The target is a DNA-binding protein from Pseudomonas, or possibly one domain of it. The site is a helical surface that mixes hydrophobic and charged side chains, and the binder is a nanobody (VHH) of 119 residues.

Target sequence: MPQEKIDLLRLQKPIRDEMNDLLRALNAASTREDIEAERAIQIESIQALQNTKRLRPADAEALFIIFDDAAEAKLENLP

Starting nanobody: EVQLVESGGGLVKPGGSLRLSCAASGFTISSYHMAWFRQAPGKEREFVSKIYKSGSTKYADSVKGRFTISRDNAKNSLYLQMNSLRAEDTAVYYCARLEYSGGSVEQIWGQGTLVTVSS

Folding the sequences together gives this model.
Amino acid sequence: MPQEKIDLLRLQKPIRDEMNDLLRALNAASTREDIEAERAIQIESIQALQNTKRLRPADAEALFIIFDDAAEAKLENLP
Amino acid sequence: EVQLVESGGGLVKPGGSLRLSCAASGFTISSYHMAWFRQAPGKEREFVSKIYKSGSTKYADSVKGRFTISRDNAKNSLYLQMNSLRAEDTAVYYCARLEYSGGSVEQIWGQGTLVTVSS
């Protein structure tokens, strides 16, 4: 479950809240187009946190993987 | 047995090109996030490029616009096209399989292929 994977990273609350918002938006997406749009937002958001040093490189790497897996799982389960 | 075997390294002049290959066995390459890393003599291994299961790609700033990662699922292989090579690109290049497990990203590595960029 993506939420459990995010929780294991033990992110600081402001960062954790941002990641939770990204996951919530992904979970609400119901079409290929909307899921791909959320994927783009996820990549931008995590990269921005890394670029401004609000996210350790190791945590950013894990988050990119967690969200890519979650988006792919949603796409595989579309009707 | 999971195995990654890199090939395609060699000696090339600055400005030249090389294409590295990584043959995977024991797993399906499209089911994993895959990456290239490199290690220059006396330095730590550094990220070069990765391709996610989705096909999305990322590059280190030092190689953006010059290197292209790709995969061929039918050949179960990962590739790195390296253009406009510079002396600073000299390193052993490693193919890696990436997987999130237990709060961290785990890597399985190949044995590496040497790229030397020299006049």

On the target, the site comprises nonpolar L8, L9, I43, A62, F64, I65 and I66, acidic E61, D68, D69 and E72, and basic K5 and R39. Numbering runs sequentially along each chain and follows no antibody scheme.

Nothing here rests on measured affinity: structures and outcomes alike are predictions. Every mutation is in the nanobody, and each variant is built on and compared with the incumbent, the best design so far.

## Variant 1: Y100→D

Problem: What happens when aspartate replaces the tyrosine at position 100 in CDR3?

Solution: Y100→D is predicted to be severely damaging. The tyrosine lies against target K5, A62 and I66 and hydrogen-bonds to the K5 backbone, whereas the variant yields no reliable binding geometry. A short, charged side chain probably pays heavily to shed water on this largely nonpolar patch. The starting design remains the incumbent.

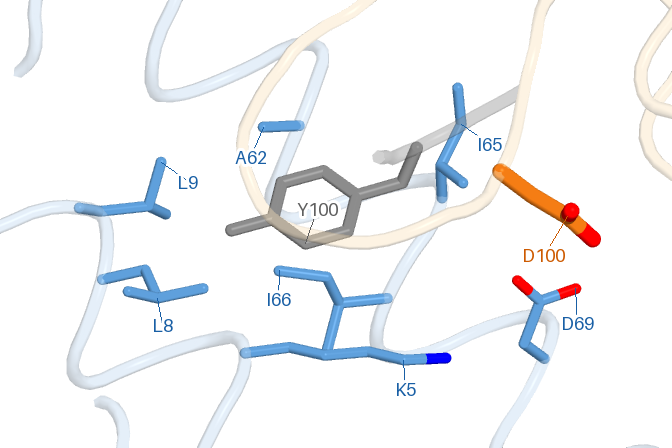
Y100→D laid onto the earlier design's pose, with the old side chain gray, the new one orange, and target residues including K5, A62 and I66 blue. These views use one predicted model apiece and draw its polar contacts as dashes; only those that persist from model to model count as bonds in the text.

## Variant 2: K58→G

Problem: How does the design fare without the lysine side chain at position 58 in CDR2?

Solution: K58→G brings a predicted gain and is carried forward. The lysine hydrogen-bonds to target Q47 and rests on F64, while glycine makes no lasting contact. Elsewhere, binder Y52 gains a hydrogen bond to target E61. Removing a long, flexible side chain may let the neighboring residues settle more favorably, though the contacts do not establish this.

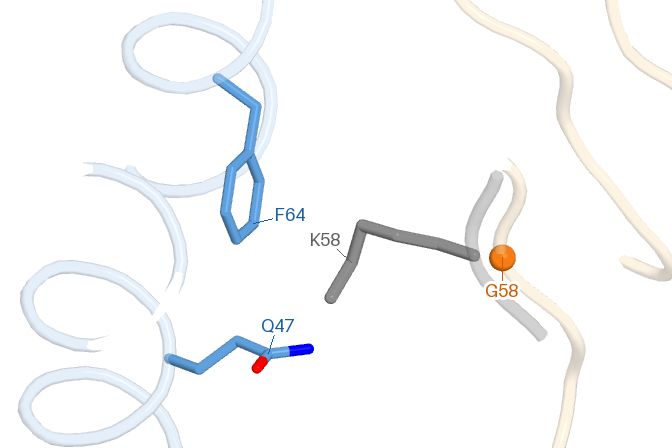
K58→G with target Q47 and F64.

## Variant 3: Y100→F

Problem: Does it matter whether the ring at position 100 carries a hydroxyl?

Solution: Y100→F is predicted to be tolerated, with no clear change, so the incumbent stays. The hydrogen bond to the target K5 backbone disappears, but phenylalanine keeps the incumbent's packing against K5, L9, A62 and I66 and adds L8. This suggests that nonpolar packing is the main contribution here.

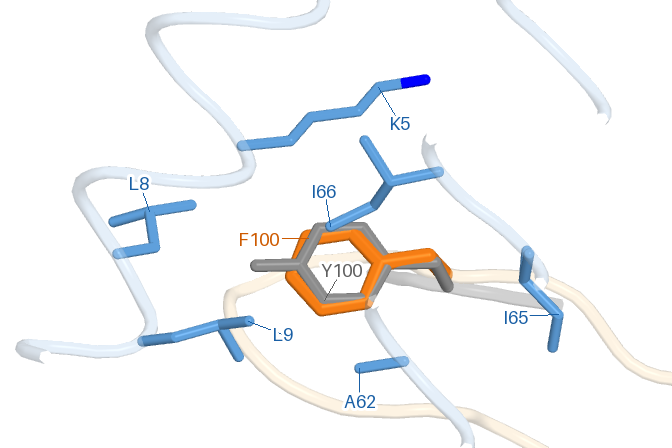
Y100→F among target K5, L8, L9, A62, I65 and I66.

## Variant 4: G103→I

Problem: What follows from exchanging a CDR3 glycine for isoleucine?

Solution: A large predicted loss follows G103→I, and the glycine is kept. It only grazes target L8 and L9, and with isoleucine the complex cannot be modelled confidently. Although those leucines look like natural partners for a hydrophobic group, the loop may need glycine's small size or backbone freedom.

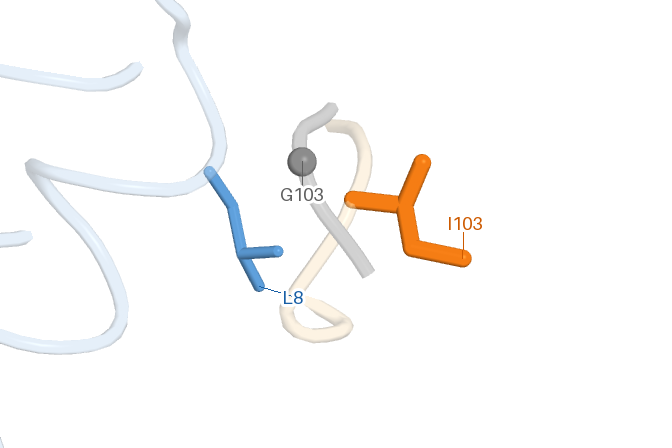
G103→I beside target L8.

## Variant 5: S56→L

Problem: How does leucine compare with serine at position 56 in CDR2?

Solution: S56→L is predicted to be advantageous and joins K58→G in the incumbent. Serine scarcely reaches target R39 and I43, while leucine packs against R39. Arginine has a hydrocarbon stretch below its charged tip, which plausibly gives the longer, nonpolar side chain a surface to cover.

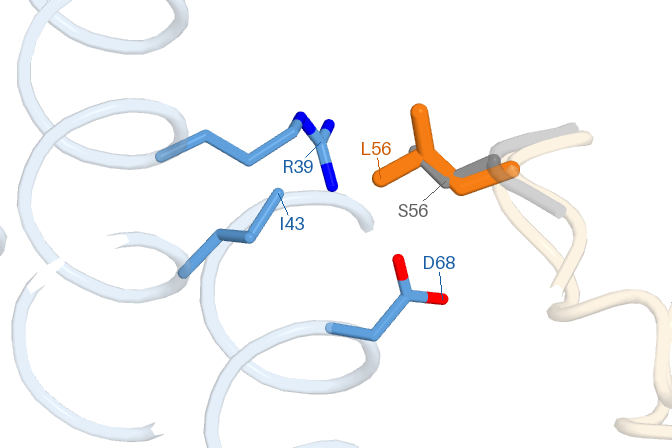
S56→L with target R39, I43 and D68.

## Variant 6: G102→K

Problem: What does a lysine do in place of the CDR3 glycine at position 102?

Solution: G102→K leaves the prediction essentially unchanged and is not adopted. Either residue only brushes target L8, and binder Y100 loses its packing against target L9 at no evident net cost. Position 102 seems to lie at the rim, where a charge can stay in water.

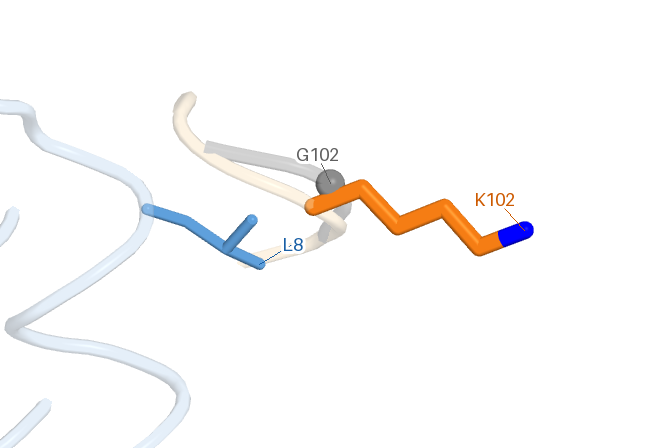
G102→K near target L8.

## Variant 7: Y100→R

Problem: How does position 100 respond to arginine?

Solution: Y100→R gives a large predicted loss, and the incumbent stands. Tyrosine's packing against target K5, L9, A62 and I66 gives way to a complex with no dependable pose. Arginine is long enough to cover the patch, so the likelier difficulty is burying a positive charge among nonpolar residues and beside target K5.

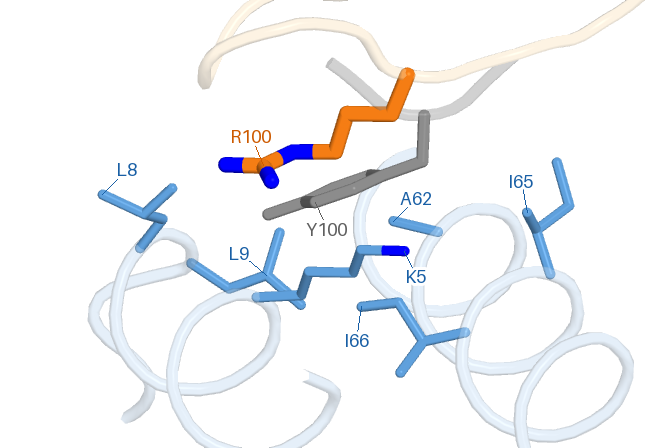
Y100→R laid onto the earlier design's pose, with target K5, L9, A62 and I66 among the residues drawn.

## Variant 8: Y100→L

Problem: What is the effect of trading the ring at position 100 for an aliphatic side chain?

Solution: Y100→L is a predicted gain, and this variant becomes the incumbent. Leucine still sits against target K5, A62 and I66, without the backbone hydrogen bond or the L9 contact. Binder Y52 also stops packing against target I65. These losses do not explain the improvement, but a compact hydrophobic group may fit the patch more comfortably than a ring.

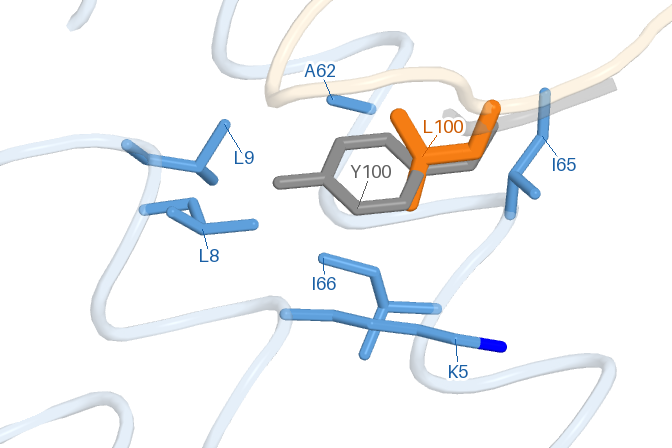
Y100→L among target K5, L8, L9, A62, I65 and I66.

## Variant 9: S54→R

Problem: What happens when the CDR2 serine at position 54 becomes arginine?

Solution: S54→R is predicted to be strongly damaging and is set aside. Serine hydrogen-bonds to target D68 through both side chain and backbone, and touches E72. Arginine keeps the backbone bond, packs against target R39, D68 and E72, and forms a salt bridge with E36. However, it loses the side-chain bond to D68 and brings its charge close to that of R39.

Nearby, binder K53 gains a salt bridge with target E72 but loses its backbone bond to D68, and binder L56 reaches target I43. The disturbed bonding around D68 and the charge repulsion probably outweigh the additions.

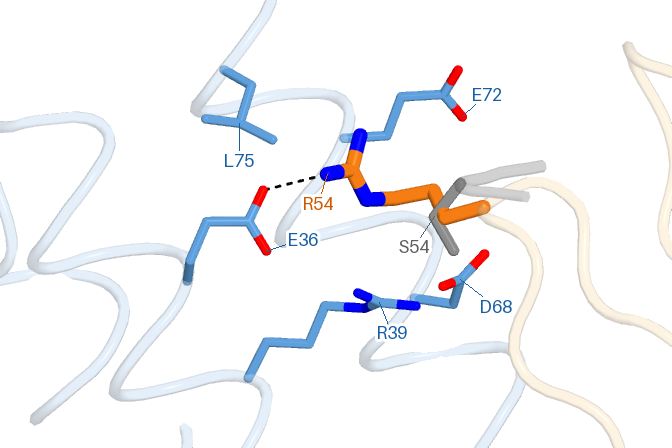
S54→R with target E36, R39, D68 and E72.

## Variant 10: K53→Q

Problem: How does neutral glutamine compare with lysine at position 53 in CDR2?

Solution: The result of K53→Q is a predicted loss, so lysine stays. Glutamine preserves the backbone hydrogen bond to target D68 but gives up the salt bridge with D69 and the packing against E72. A new contact between binder L56 and target I43 does not make up the difference. Positive charge appears to suit this acidic stretch of helix.

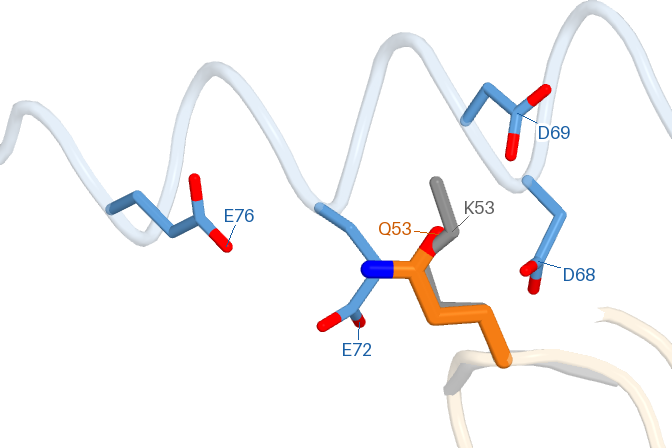
K53→Q with target D68, D69, E72 and E76.

## Variant 11: L100→K

Problem: What comes of replacing the leucine now at position 100 with lysine?

Solution: L100→K is predicted to be highly damaging, and leucine is retained. In place of its packing against target K5, A62 and I66, there is no trustworthy docked arrangement. Lysine offers a hydrocarbon chain, but its charged end probably meets the same burial penalty as aspartate and arginine.

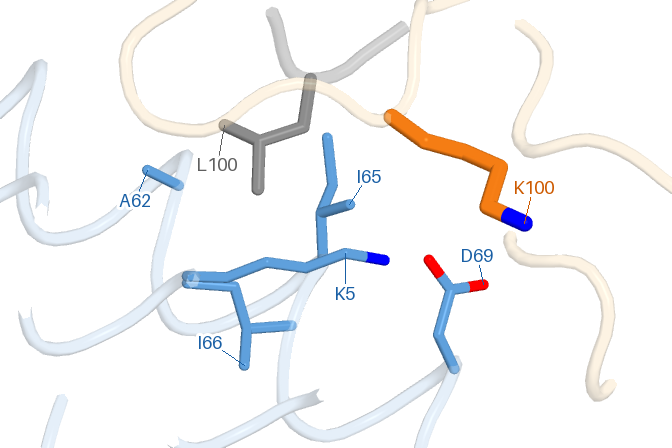
L100→K laid onto the earlier design's pose, with target K5, A62, I65, I66 and D69.

## Variant 12: H33→L

Problem: How does the design respond to leucine in place of the CDR1 histidine?

Solution: H33→L produces a large predicted loss and is dropped. Histidine rests against target I65 and D68 and hydrogen-bonds to D69, while the leucine variant cannot be placed with confidence. Leucine could suit I65, but it offers the neighboring carboxylates no hydrogen bond, which is a likely cause.

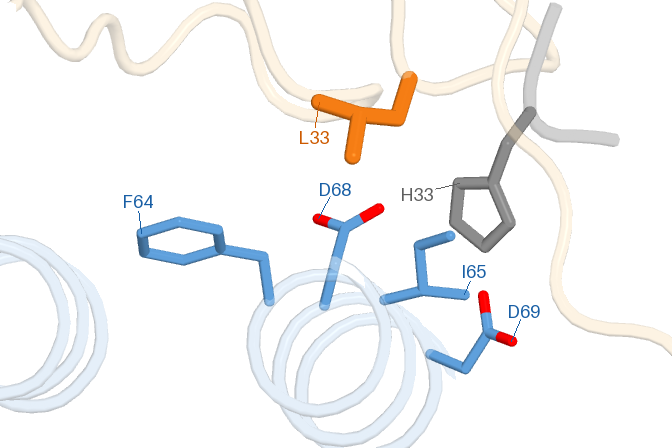
H33→L with target F64, I65, D68 and D69.

## Variant 13: H33→M

Problem: What does the more flexible methionine do at the same position?

Solution: H33→M is also predicted to be severely damaging, leaving histidine in place. No convincing pose emerges to replace its contacts with target I65, D68 and D69. Since both branched and flexible hydrophobic groups fare badly, the position seems to depend on histidine's polarity, its flat ring, or both.

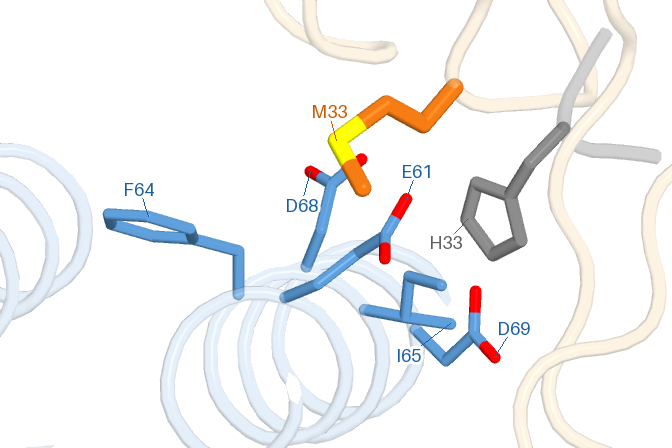
H33→M with target E61, F64, I65, D68 and D69.

## Variant 14: V105→H

Problem: What is the effect of histidine at position 105 in CDR3?

Solution: With V105→H the predicted loss is large, and the incumbent is unchanged. Valine nestles against target E61, A62 and I65, whereas the variant's placement is uncertain. A bigger, more polar ring may crowd a spot that suits a small hydrophobic group.

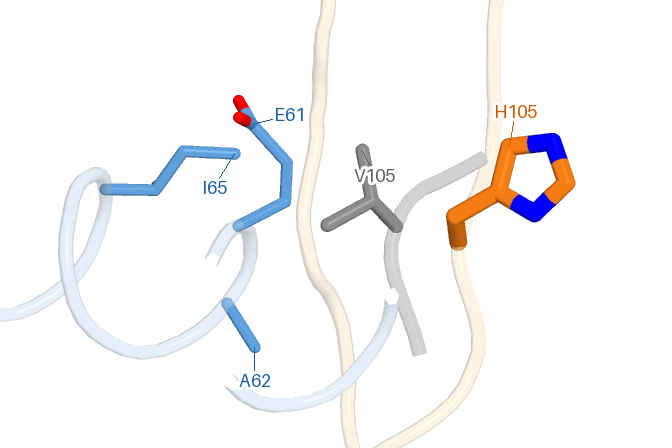
V105→H beside target E61, A62 and I65.

## Variant 15: Y52→G

Problem: How does the design fare without the tyrosine side chain at position 52 in CDR2?

Solution: Y52→G is predicted to be very damaging and is not kept. The ring lies against target F64 and D68, while glycine hardly reaches D68. The interface also shifts: binder F37 meets target E61, and binder K50 meets target F64. Binder S54 gains a hydrogen bond to target R39 but loses its backbone bond to D68 and its contact with E72. The tyrosine probably both fills space and holds CDR2 in register.

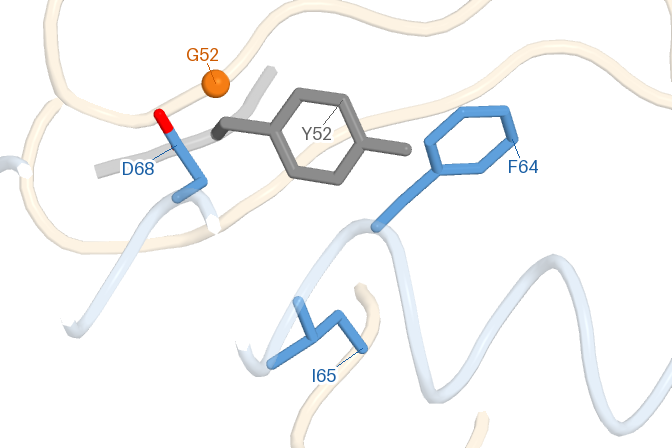
Y52→G with target F64, I65 and D68.

## Variant 16: L100→Q

Problem: What happens with a polar but uncharged residue at position 100?

Solution: L100→Q carries a large predicted loss, so leucine remains. Its contacts with target K5, A62 and I66 have no reliably modelled counterpart in the variant. Glutamine is close to leucine in size, which suggests that polarity, even without charge, is poorly accepted on this patch.

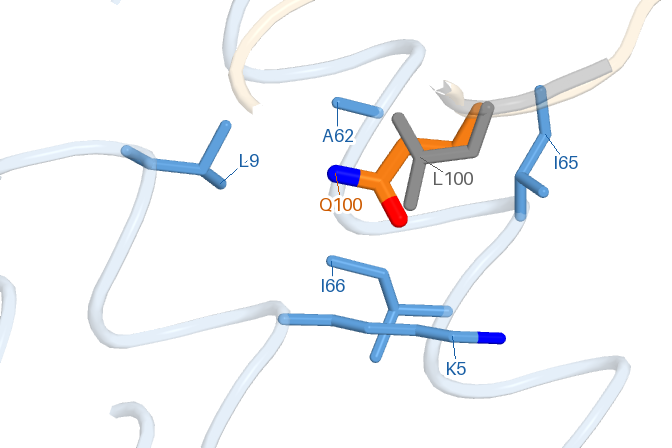
L100→Q among target K5, L9, A62, I65 and I66.

## Variant 17: S54→T

Problem: What difference does an added methyl group make at position 54?

Solution: S54→T is predicted to be strongly damaging, and serine is retained. Threonine keeps the side-chain and backbone hydrogen bonds to target D68 and the contact with E72, and adds packing against D68. The contacts therefore do not explain the loss. Branching next to the backbone might strain the loop.

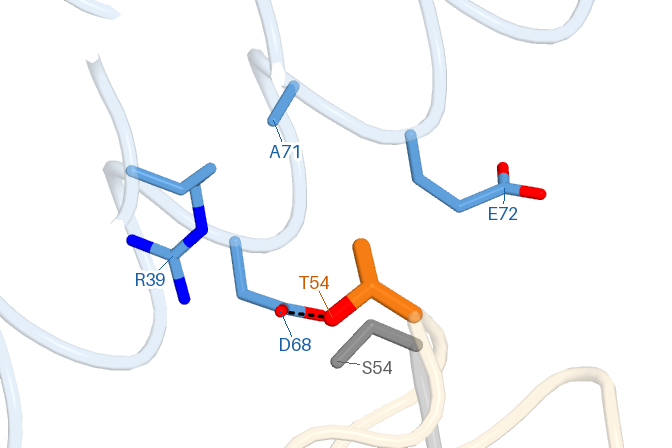
S54→T with target R39, D68, A71 and E72.

## Variant 18: S30→G

Problem: What follows when the CDR1 serine at position 30 becomes glycine?

Solution: S30→G is predicted to be tolerated, about level with the incumbent, and is not adopted. Neither residue stays in touch with the target, which probably accounts for the indifference. Binder Y52 regains its packing against target I65 without an evident benefit.

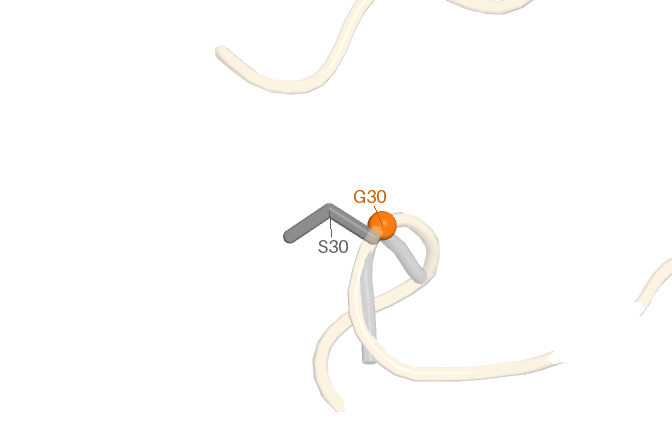
S30→G, with no target residue close enough to be drawn.

## The final design

The best design overall is variant 8, which carries S56→L/K58→G/Y100→L. It shows a large predicted gain over the start, and its interface is modelled with confidence.

Final nanobody: EVQLVESGGGLVKPGGSLRLSCAASGFTISSYHMAWFRQAPGKEREFVSKIYKSGLTGYADSVKGRFTISRDNAKNSLYLQMNSLRAEDTAVYYCARLELSGGSVEQIWGQGTLVTVSS

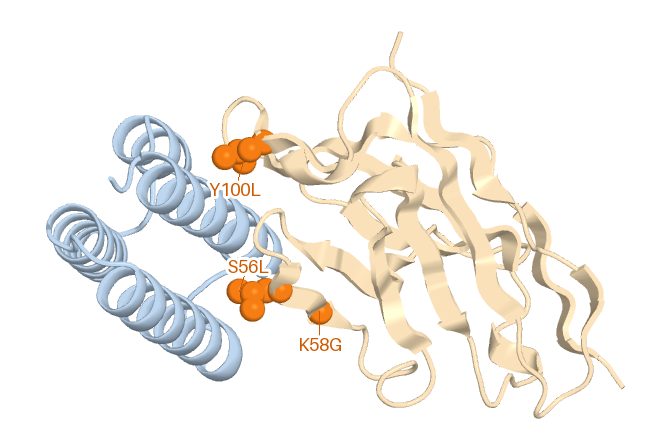
The whole final complex, with the target pale blue, the binder pale orange, and the side chains that differ from the start as orange spheres.

## What this target wants

In CDR3, the predictions favor compact hydrophobic side chains: binder L100 against target K5, A62 and I66, and binder V105 against target E61, A62 and I65. Aromatic rings are acceptable at position 100, but leucine is preferred.

Around target D68, D69 and E72, they favor closely fitted polar partners. Binder H33 supplies a hydrogen-bonding ring, K53 a positive charge, and S54 a small, unbranched side chain with a hydroxyl. Alongside these, the ring of binder Y52 covers target F64 and D68, and binder L56 adds nonpolar packing against target R39. Glycine is preferred to lysine at binder position 58, while positions 30 and 102 accept the mutations tried.

In the binder, the predictions argue against charged or strongly polar residues at position 100, extra bulk at 54, 103 or 105, aliphatic replacements for H33, and removal of the Y52 ring or the K53 charge. They favor a good match of shape and chemistry over simply adding contacts.